Biochemist: The target is the Death-on-curing protein from Eubacteriales.

Target sequence: MKRISVEQVIKLHDKLVGATGGHTGVRDFKLLESALNNAYATFDGRDLYEALEAKCANICFCMVYNHPFIDGNKRIGLYVMLILLEYNEMKLDFSQDDLVDLGLGIANGTYKQDYIQKWIIDHKV

Starting minibinder: SREEILERLEEKLDKVLKLSKEEGLSPDEAFGKLLRAVLDIISEMHEEGIENEDEALNEIIDIQVEYSEKVYSQ

All structures and binding effects here are computed and would need confirming by experiment.

What happens when the binder has aspartate in place of Asn58, methionine in place of Gln64 and lysine in place of Tyr72?

Structural biologist: Predicted affinity decreases, so the starting design stays. On helix 3, Asp58 adds a salt bridge to target Lys11, but Met64 loses glutamine's hydrogen bond to target Tyr79. Lys72 leaves the target's Leu16 and Thr20 and bonds to its Gly18 backbone. No substitution can be blamed individually.

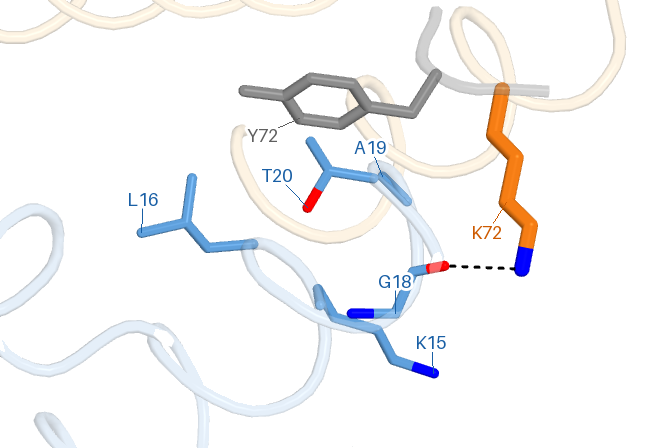
Lysine in place of Tyr72 near target Leu16, Gly18 and Thr20, with the old side chain gray, the new orange and target residues blue. In every panel, a dashed line is a polar contact in that particular model; a bond that most other predictions lack is treated as absent in the text.

Biochemist: What about glutamate in place of Asp62, isoleucine in place of Val65 and tryptophan in place of Tyr72?

Structural biologist: The modelled interaction gets weaker. Glu62 keeps the salt bridge to target Lys11, and Ile65 keeps valine's neighbours. However, Trp72 loses target Leu16, and binder Ile61 loses target Lys11. The larger side chains may together fit less comfortably.

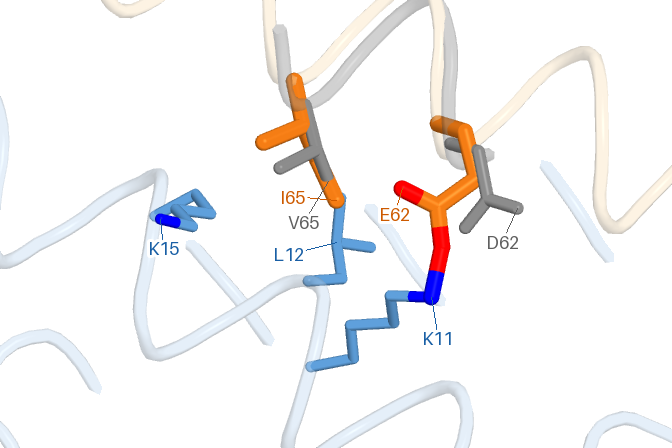
Isoleucine in place of Val65 and glutamate in place of Asp62, beside target Lys11, Leu12 and Lys15.

Biochemist: And alanine in place of Leu57?

Structural biologist: That is a large predicted loss. Leucine reaches from helix 3 to the ring of target Tyr87, whereas alanine makes no lasting contact. Binder Met45 also loses that ring, suggesting that Leu57 supports a hydrophobic cluster around it.

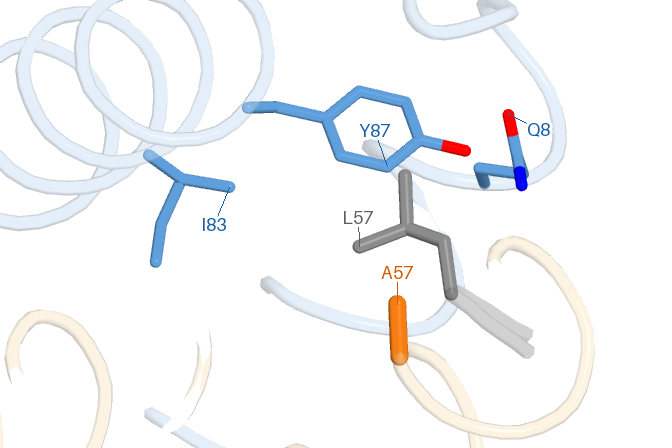
Alanine in place of Leu57, with target Gln8, Ile83 and Tyr87.

Biochemist: How does aspartate in place of Gly32 fare?

Structural biologist: Predicted affinity increases, making this the best design so far. Glycine, on helix 2, only grazes target Gln96 and Leu99, while aspartate rests against Gln96. Binder Arg36 gains a hydrogen bond to the backbone of target Phe94, and binder Ser43 bonds to target Lys91. Replacing flexible glycine may also steady the helix.

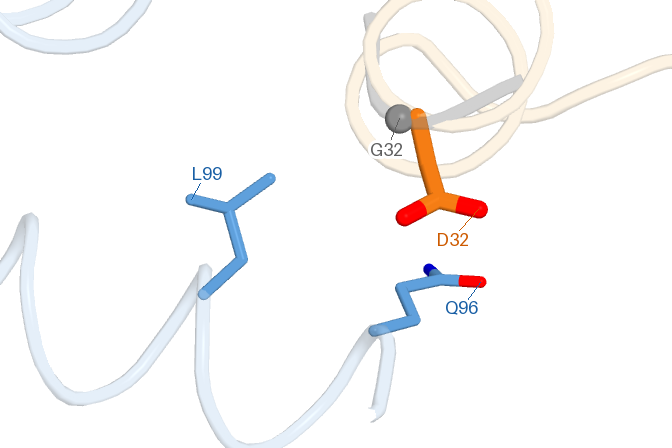
Aspartate in place of Gly32, near target Gln96 and Leu99.

Biochemist: With Asp32 kept, what about tyrosine in place of Leu34, methionine in place of Leu39 and methionine in place of Ser68?

Structural biologist: It is expected to be a much weaker binder. Met39 gives up target Leu82 and Ile83 while reaching Phe94. Tyr34 finds no stable partner, and Met68 meets target Leu16. Losing leucine's branched fit at position 39 is a plausible cause.

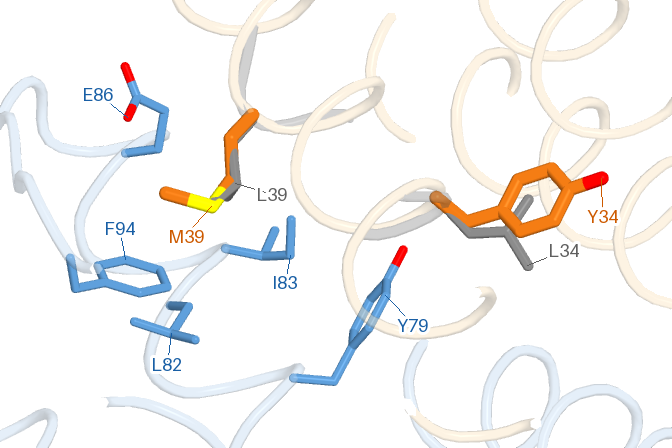
Methionine in place of Leu39 and tyrosine in place of Leu34, with target Tyr79, Leu82, Ile83 and Phe94.

Biochemist: And histidine in place of Leu39, tyrosine in place of Asn58 and leucine in place of Gln64?

Structural biologist: By the model, this design is far less likely to bind. It has no reliable placement, so I can only infer from the old contacts. Polar histidine may suit target Leu82 and Ile83 poorly, and Leu64 cannot reproduce the hydrogen bond to target Tyr79.

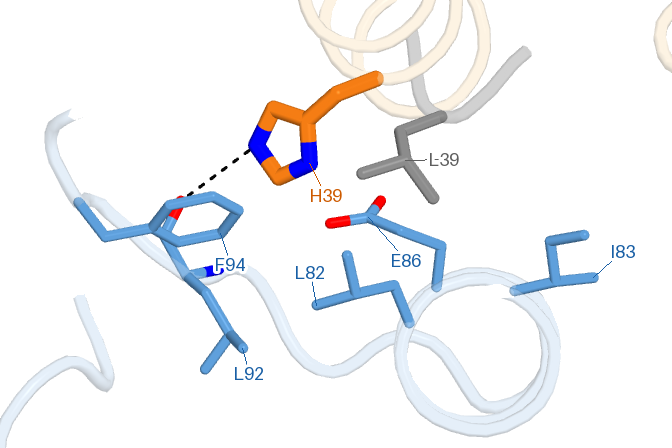
Histidine in place of Leu39, with target Leu82, Ile83 and Glu86.

Biochemist: What follows from threonine in place of Ile42, phenylalanine in place of His46 and alanine in place of Ile61?

Structural biologist: Predicted affinity decreases sharply, and the bound arrangement is uncertain. Phenylalanine cannot make histidine's hydrogen bonds to target Lys2 and the backbone of target Glu86 and Tyr87. The other substitutions shrink side chains that lie against target Tyr87 and Leu12, so several supports probably go together.

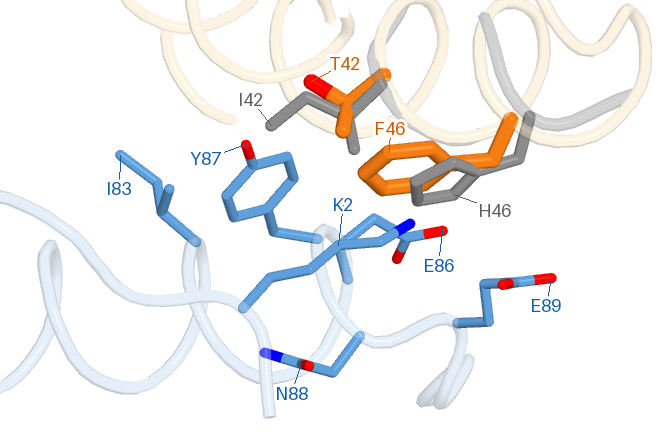
Phenylalanine in place of His46 and threonine in place of Ile42, overlaid on the earlier pose near target Lys2, Glu86 and Tyr87.

Biochemist: How about alanine in place of Ile42, aspartate in place of Asn58 and phenylalanine in place of Tyr72?

Structural biologist: A large predicted loss results, with no trustworthy complex. Alanine probably cannot cover target Glu86 and Tyr87 as isoleucine does. That can't be separated from the new charge near target Gln8 or the missing hydroxyl near target Ala19 and Thr20.

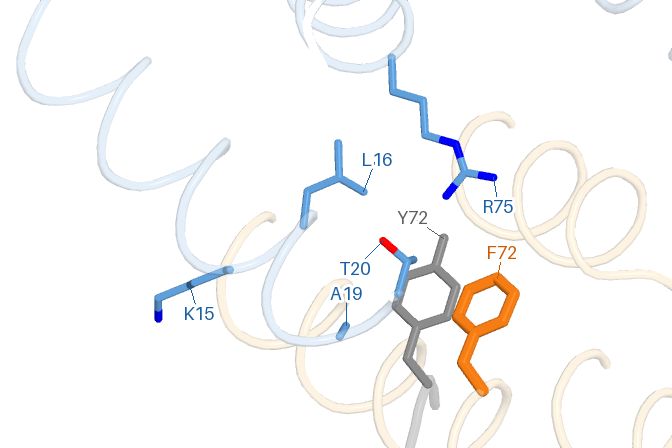
Phenylalanine in place of Tyr72, with target Leu16, Ala19 and Thr20.

Biochemist: And alanine in place of Leu34 with glutamine in place of Leu39?

Structural biologist: The modelled interaction gets much weaker. Binder Leu34 has little contact to lose, but Gln39 retains target Glu86 while losing Leu82 and Ile83, which likely prefer a nonpolar partner. Binder Gln64 also loses its hydrogen bond to target Tyr79.

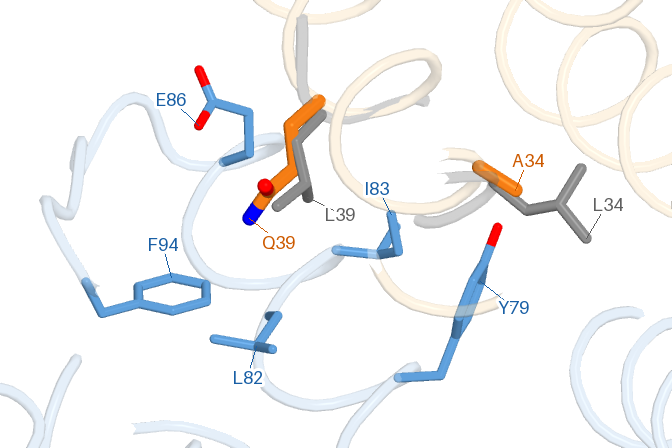
Glutamine in place of Leu39 and alanine in place of Leu34, near target Tyr79, Leu82, Ile83 and Glu86.

Biochemist: What about tyrosine in place of Phe31, proline in place of Arg36 and serine in place of Asp62?

Structural biologist: Predicted affinity decreases greatly. Tyr31 loses target Leu99, Pro36 loses the bond to target Phe94, and Ser62 forfeits the salt bridge to target Lys11. Proline may also distort helix 2. A new salt bridge from binder Asp32 to target Arg75 doesn't compensate.

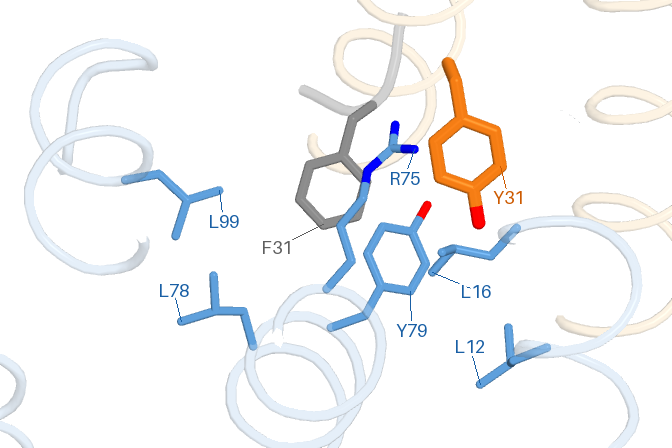
Tyrosine in place of Phe31, among target Leu16, Arg75, Tyr79 and Leu99.

Biochemist: What does glutamine in place of Arg36 do alone?

Structural biologist: It makes the design less likely to bind, by the model. Arginine lies against target Phe94 and bonds to its backbone, whereas the shorter glutamine holds nothing consistently. Hydrogen bonds to target Lys91 and Lys2 also disappear. Arginine's reach seems useful here.

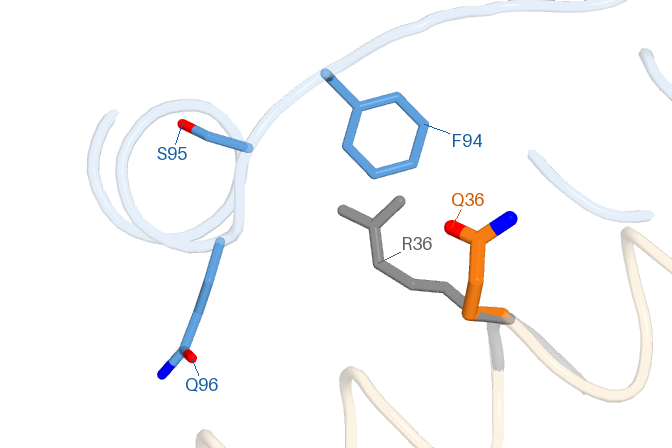
Glutamine in place of Arg36, beside target Phe94, Ser95 and Gln96.

Biochemist: And leucine in place of Ile42?

Structural biologist: Predicted affinity is essentially unchanged, so isoleucine stays. Leucine still covers target Glu86 and Tyr87 and adds Ile83, though hydrogen bonds to target Lys2 and Lys91 lapse elsewhere. A similarly sized hydrophobic side chain appears to serve.

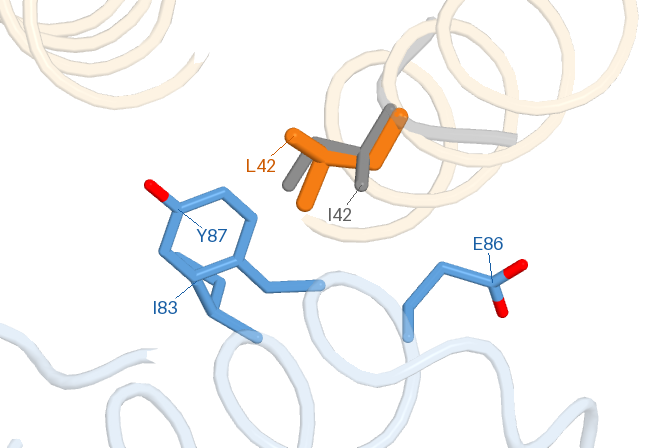
Leucine in place of Ile42, against target Ile83, Glu86 and Tyr87.

Biochemist: How about leucine in place of Phe31 and glutamine in place of Glu53?

Structural biologist: The modelled interaction gets stronger, and this becomes the best design so far. Leu31 keeps target Leu16, loses Leu99, adds Ala19 and makes a backbone hydrogen bond to target Tyr79. Binder Asp32 now pairs with target Arg75, perhaps helped by room the ring vacates. Gln53 turns the salt bridge to target Lys2 into a hydrogen bond. Either substitution could be responsible.

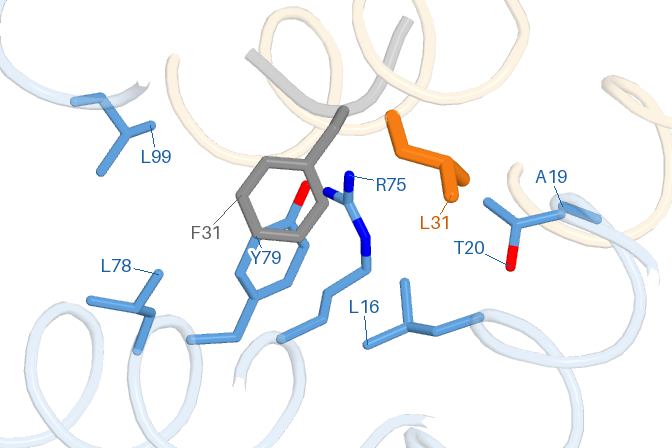
Leucine in place of Phe31, among target Leu16, Ala19, Arg75 and Tyr79.

Biochemist: On that design, what does aspartate in place of Leu35 do?

Structural biologist: It brings a large predicted loss. Leucine sits against target Tyr79, Leu82 and Ile83, and aspartate keeps only Tyr79 of these. Despite its new salt bridge to target Arg75, putting charge in this hydrophobic patch probably costs too much.

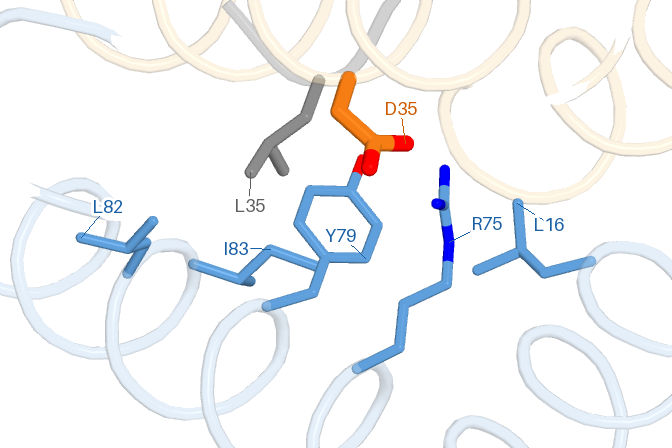
Aspartate in place of Leu35, with target Arg75, Tyr79, Leu82 and Ile83.

Biochemist: And methionine in place of Leu34 with aspartate in place of Asn58?

Structural biologist: The modelled interaction stays about the same, and neither is kept. Position 34 remains out of steady contact. Asp58 still bonds to target Gln8 and converts a hydrogen bond with target Lys11 into a salt bridge, without evident benefit.

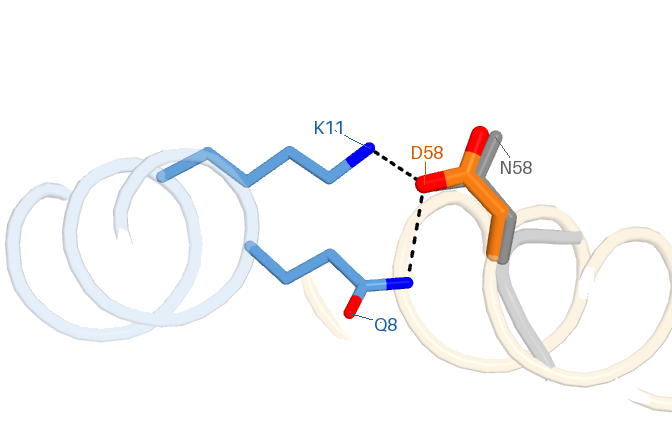
Aspartate in place of Asn58, beside target Gln8 and Lys11.

Biochemist: What about alanine in place of Leu39, aspartate in place of Ser43 and valine in place of Asn58?

Structural biologist: A far weaker binder is expected, with no dependable docked position. Alanine would likely uncover target Leu82 and Ile83, while aspartate could repel target Glu86. Valine cannot make asparagine's hydrogen bonds to target Gln8 and Lys11.

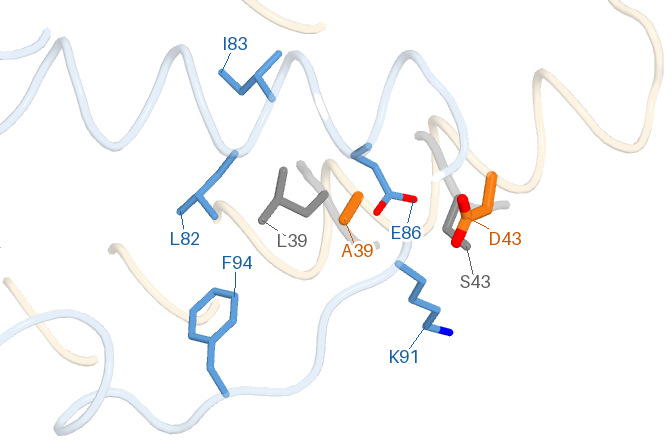
Alanine in place of Leu39 and aspartate in place of Ser43, with target Leu82, Ile83 and Glu86.

Biochemist: And glutamine in place of Leu35 with alanine in place of Ile42?

Structural biologist: By the model, binding becomes much less likely, and where the binder sits is unclear. Both substitutions strip hydrophobic surface from helix 2, plausibly undermining its fit along the target helix from Tyr79 to Tyr87.

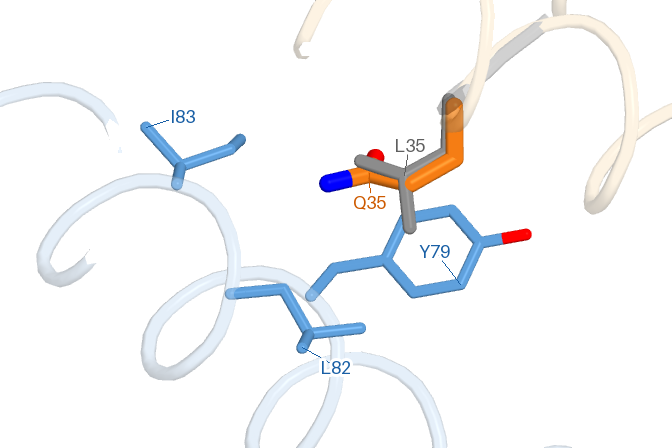
Glutamine in place of Leu35, superimposed on the earlier pose near target Tyr79, Leu82 and Ile83.

Biochemist: What happens with glutamate in place of Asp54, aspartate in place of Asn58 and alanine in place of Tyr72?

Structural biologist: There is a predicted gain, and all three join the best design so far. Glu54 only skims target Tyr87, as aspartate does. Asp58 keeps target Gln8 but loses Lys11, and Ala72 keeps target Ala19 but loses Gly18. These contacts don't explain the improvement.

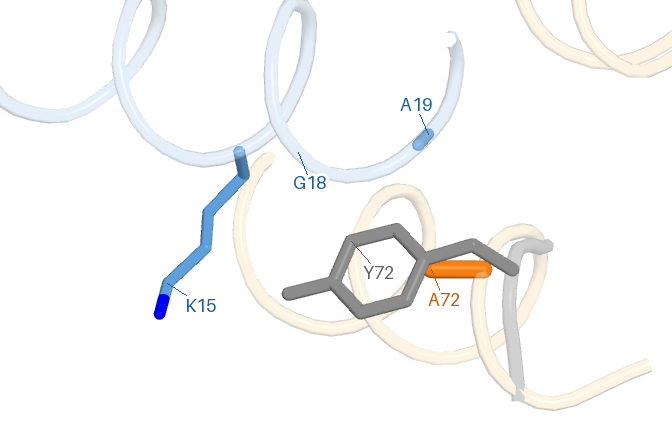
Alanine in place of Tyr72, near target Lys15, Gly18 and Ala19.

Biochemist: How about glycine in place of Asp32, valine in place of Gln64 and serine in place of Val65?

Structural biologist: Predicted affinity decreases. Glycine surrenders the salt bridge to target Arg75 and the hydrogen bonds to target Tyr79 and Gln96. Val64 scarcely reaches target Leu12, and Ser65 loses target Lys11 and Leu12. This fits Asp32's earlier benefit, though the helix 3 substitutions may contribute.

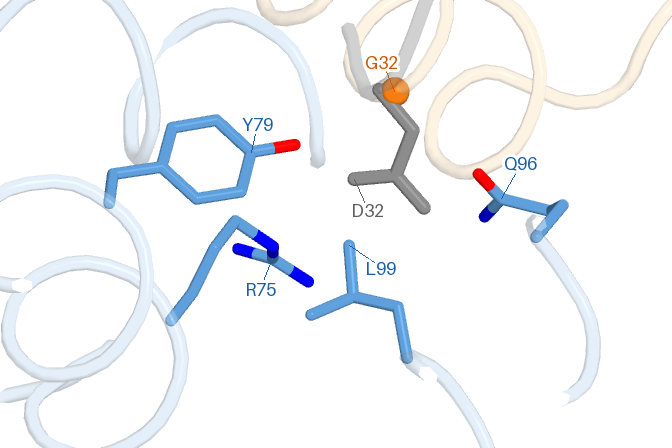
Glycine in place of Asp32, with target Arg75, Tyr79 and Gln96.

Biochemist: Which design is best overall?

Structural biologist: The one carrying Leu31, Asp32, Gln53, Glu54, Asp58 and Ala72. It is expected to be a much stronger binder than the start, and its interface is confidently predicted.

Final sequence: SREEILERLEEKLDKVLKLSKEEGLSPDEALDKLLRAVLDIISEMHEEGIENQEEALDEIIDIQVEYSEKVASQ

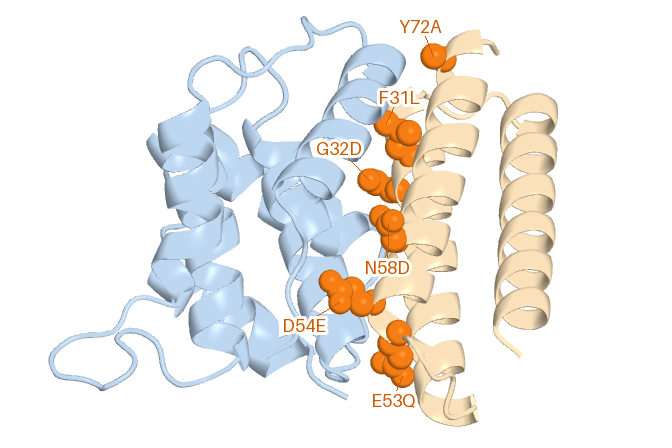
The final complex, with the target pale blue, the binder pale orange and side chains that differ from the start as orange spheres.

Biochemist: What does this target want from a binder?

Structural biologist: The predictions favor a hydrophobic face against target Tyr79, Leu82, Ile83 and Tyr87: leucine at binder positions 35, 39 and 57, and isoleucine or leucine at 42. Single substitutions support Leu35 and Leu57, while the case for Leu39 rests on combinations.

Around that face, they favor polar partners: Asp32 for target Arg75, Tyr79 and Gln96, and the long Arg36 for the backbone of target Phe94. The best design also sets Leu31 against target Leu16, bonds His46 to the target backbone, and faces target Lys11 and Lys15 with acidic Asp62 and Glu69. Position 72 needs no aromatic ring.

They argue against shrinking the central hydrophobic side chains or making them polar, even for a new salt bridge, and against replacing Arg36 with glutamine or, probably, proline.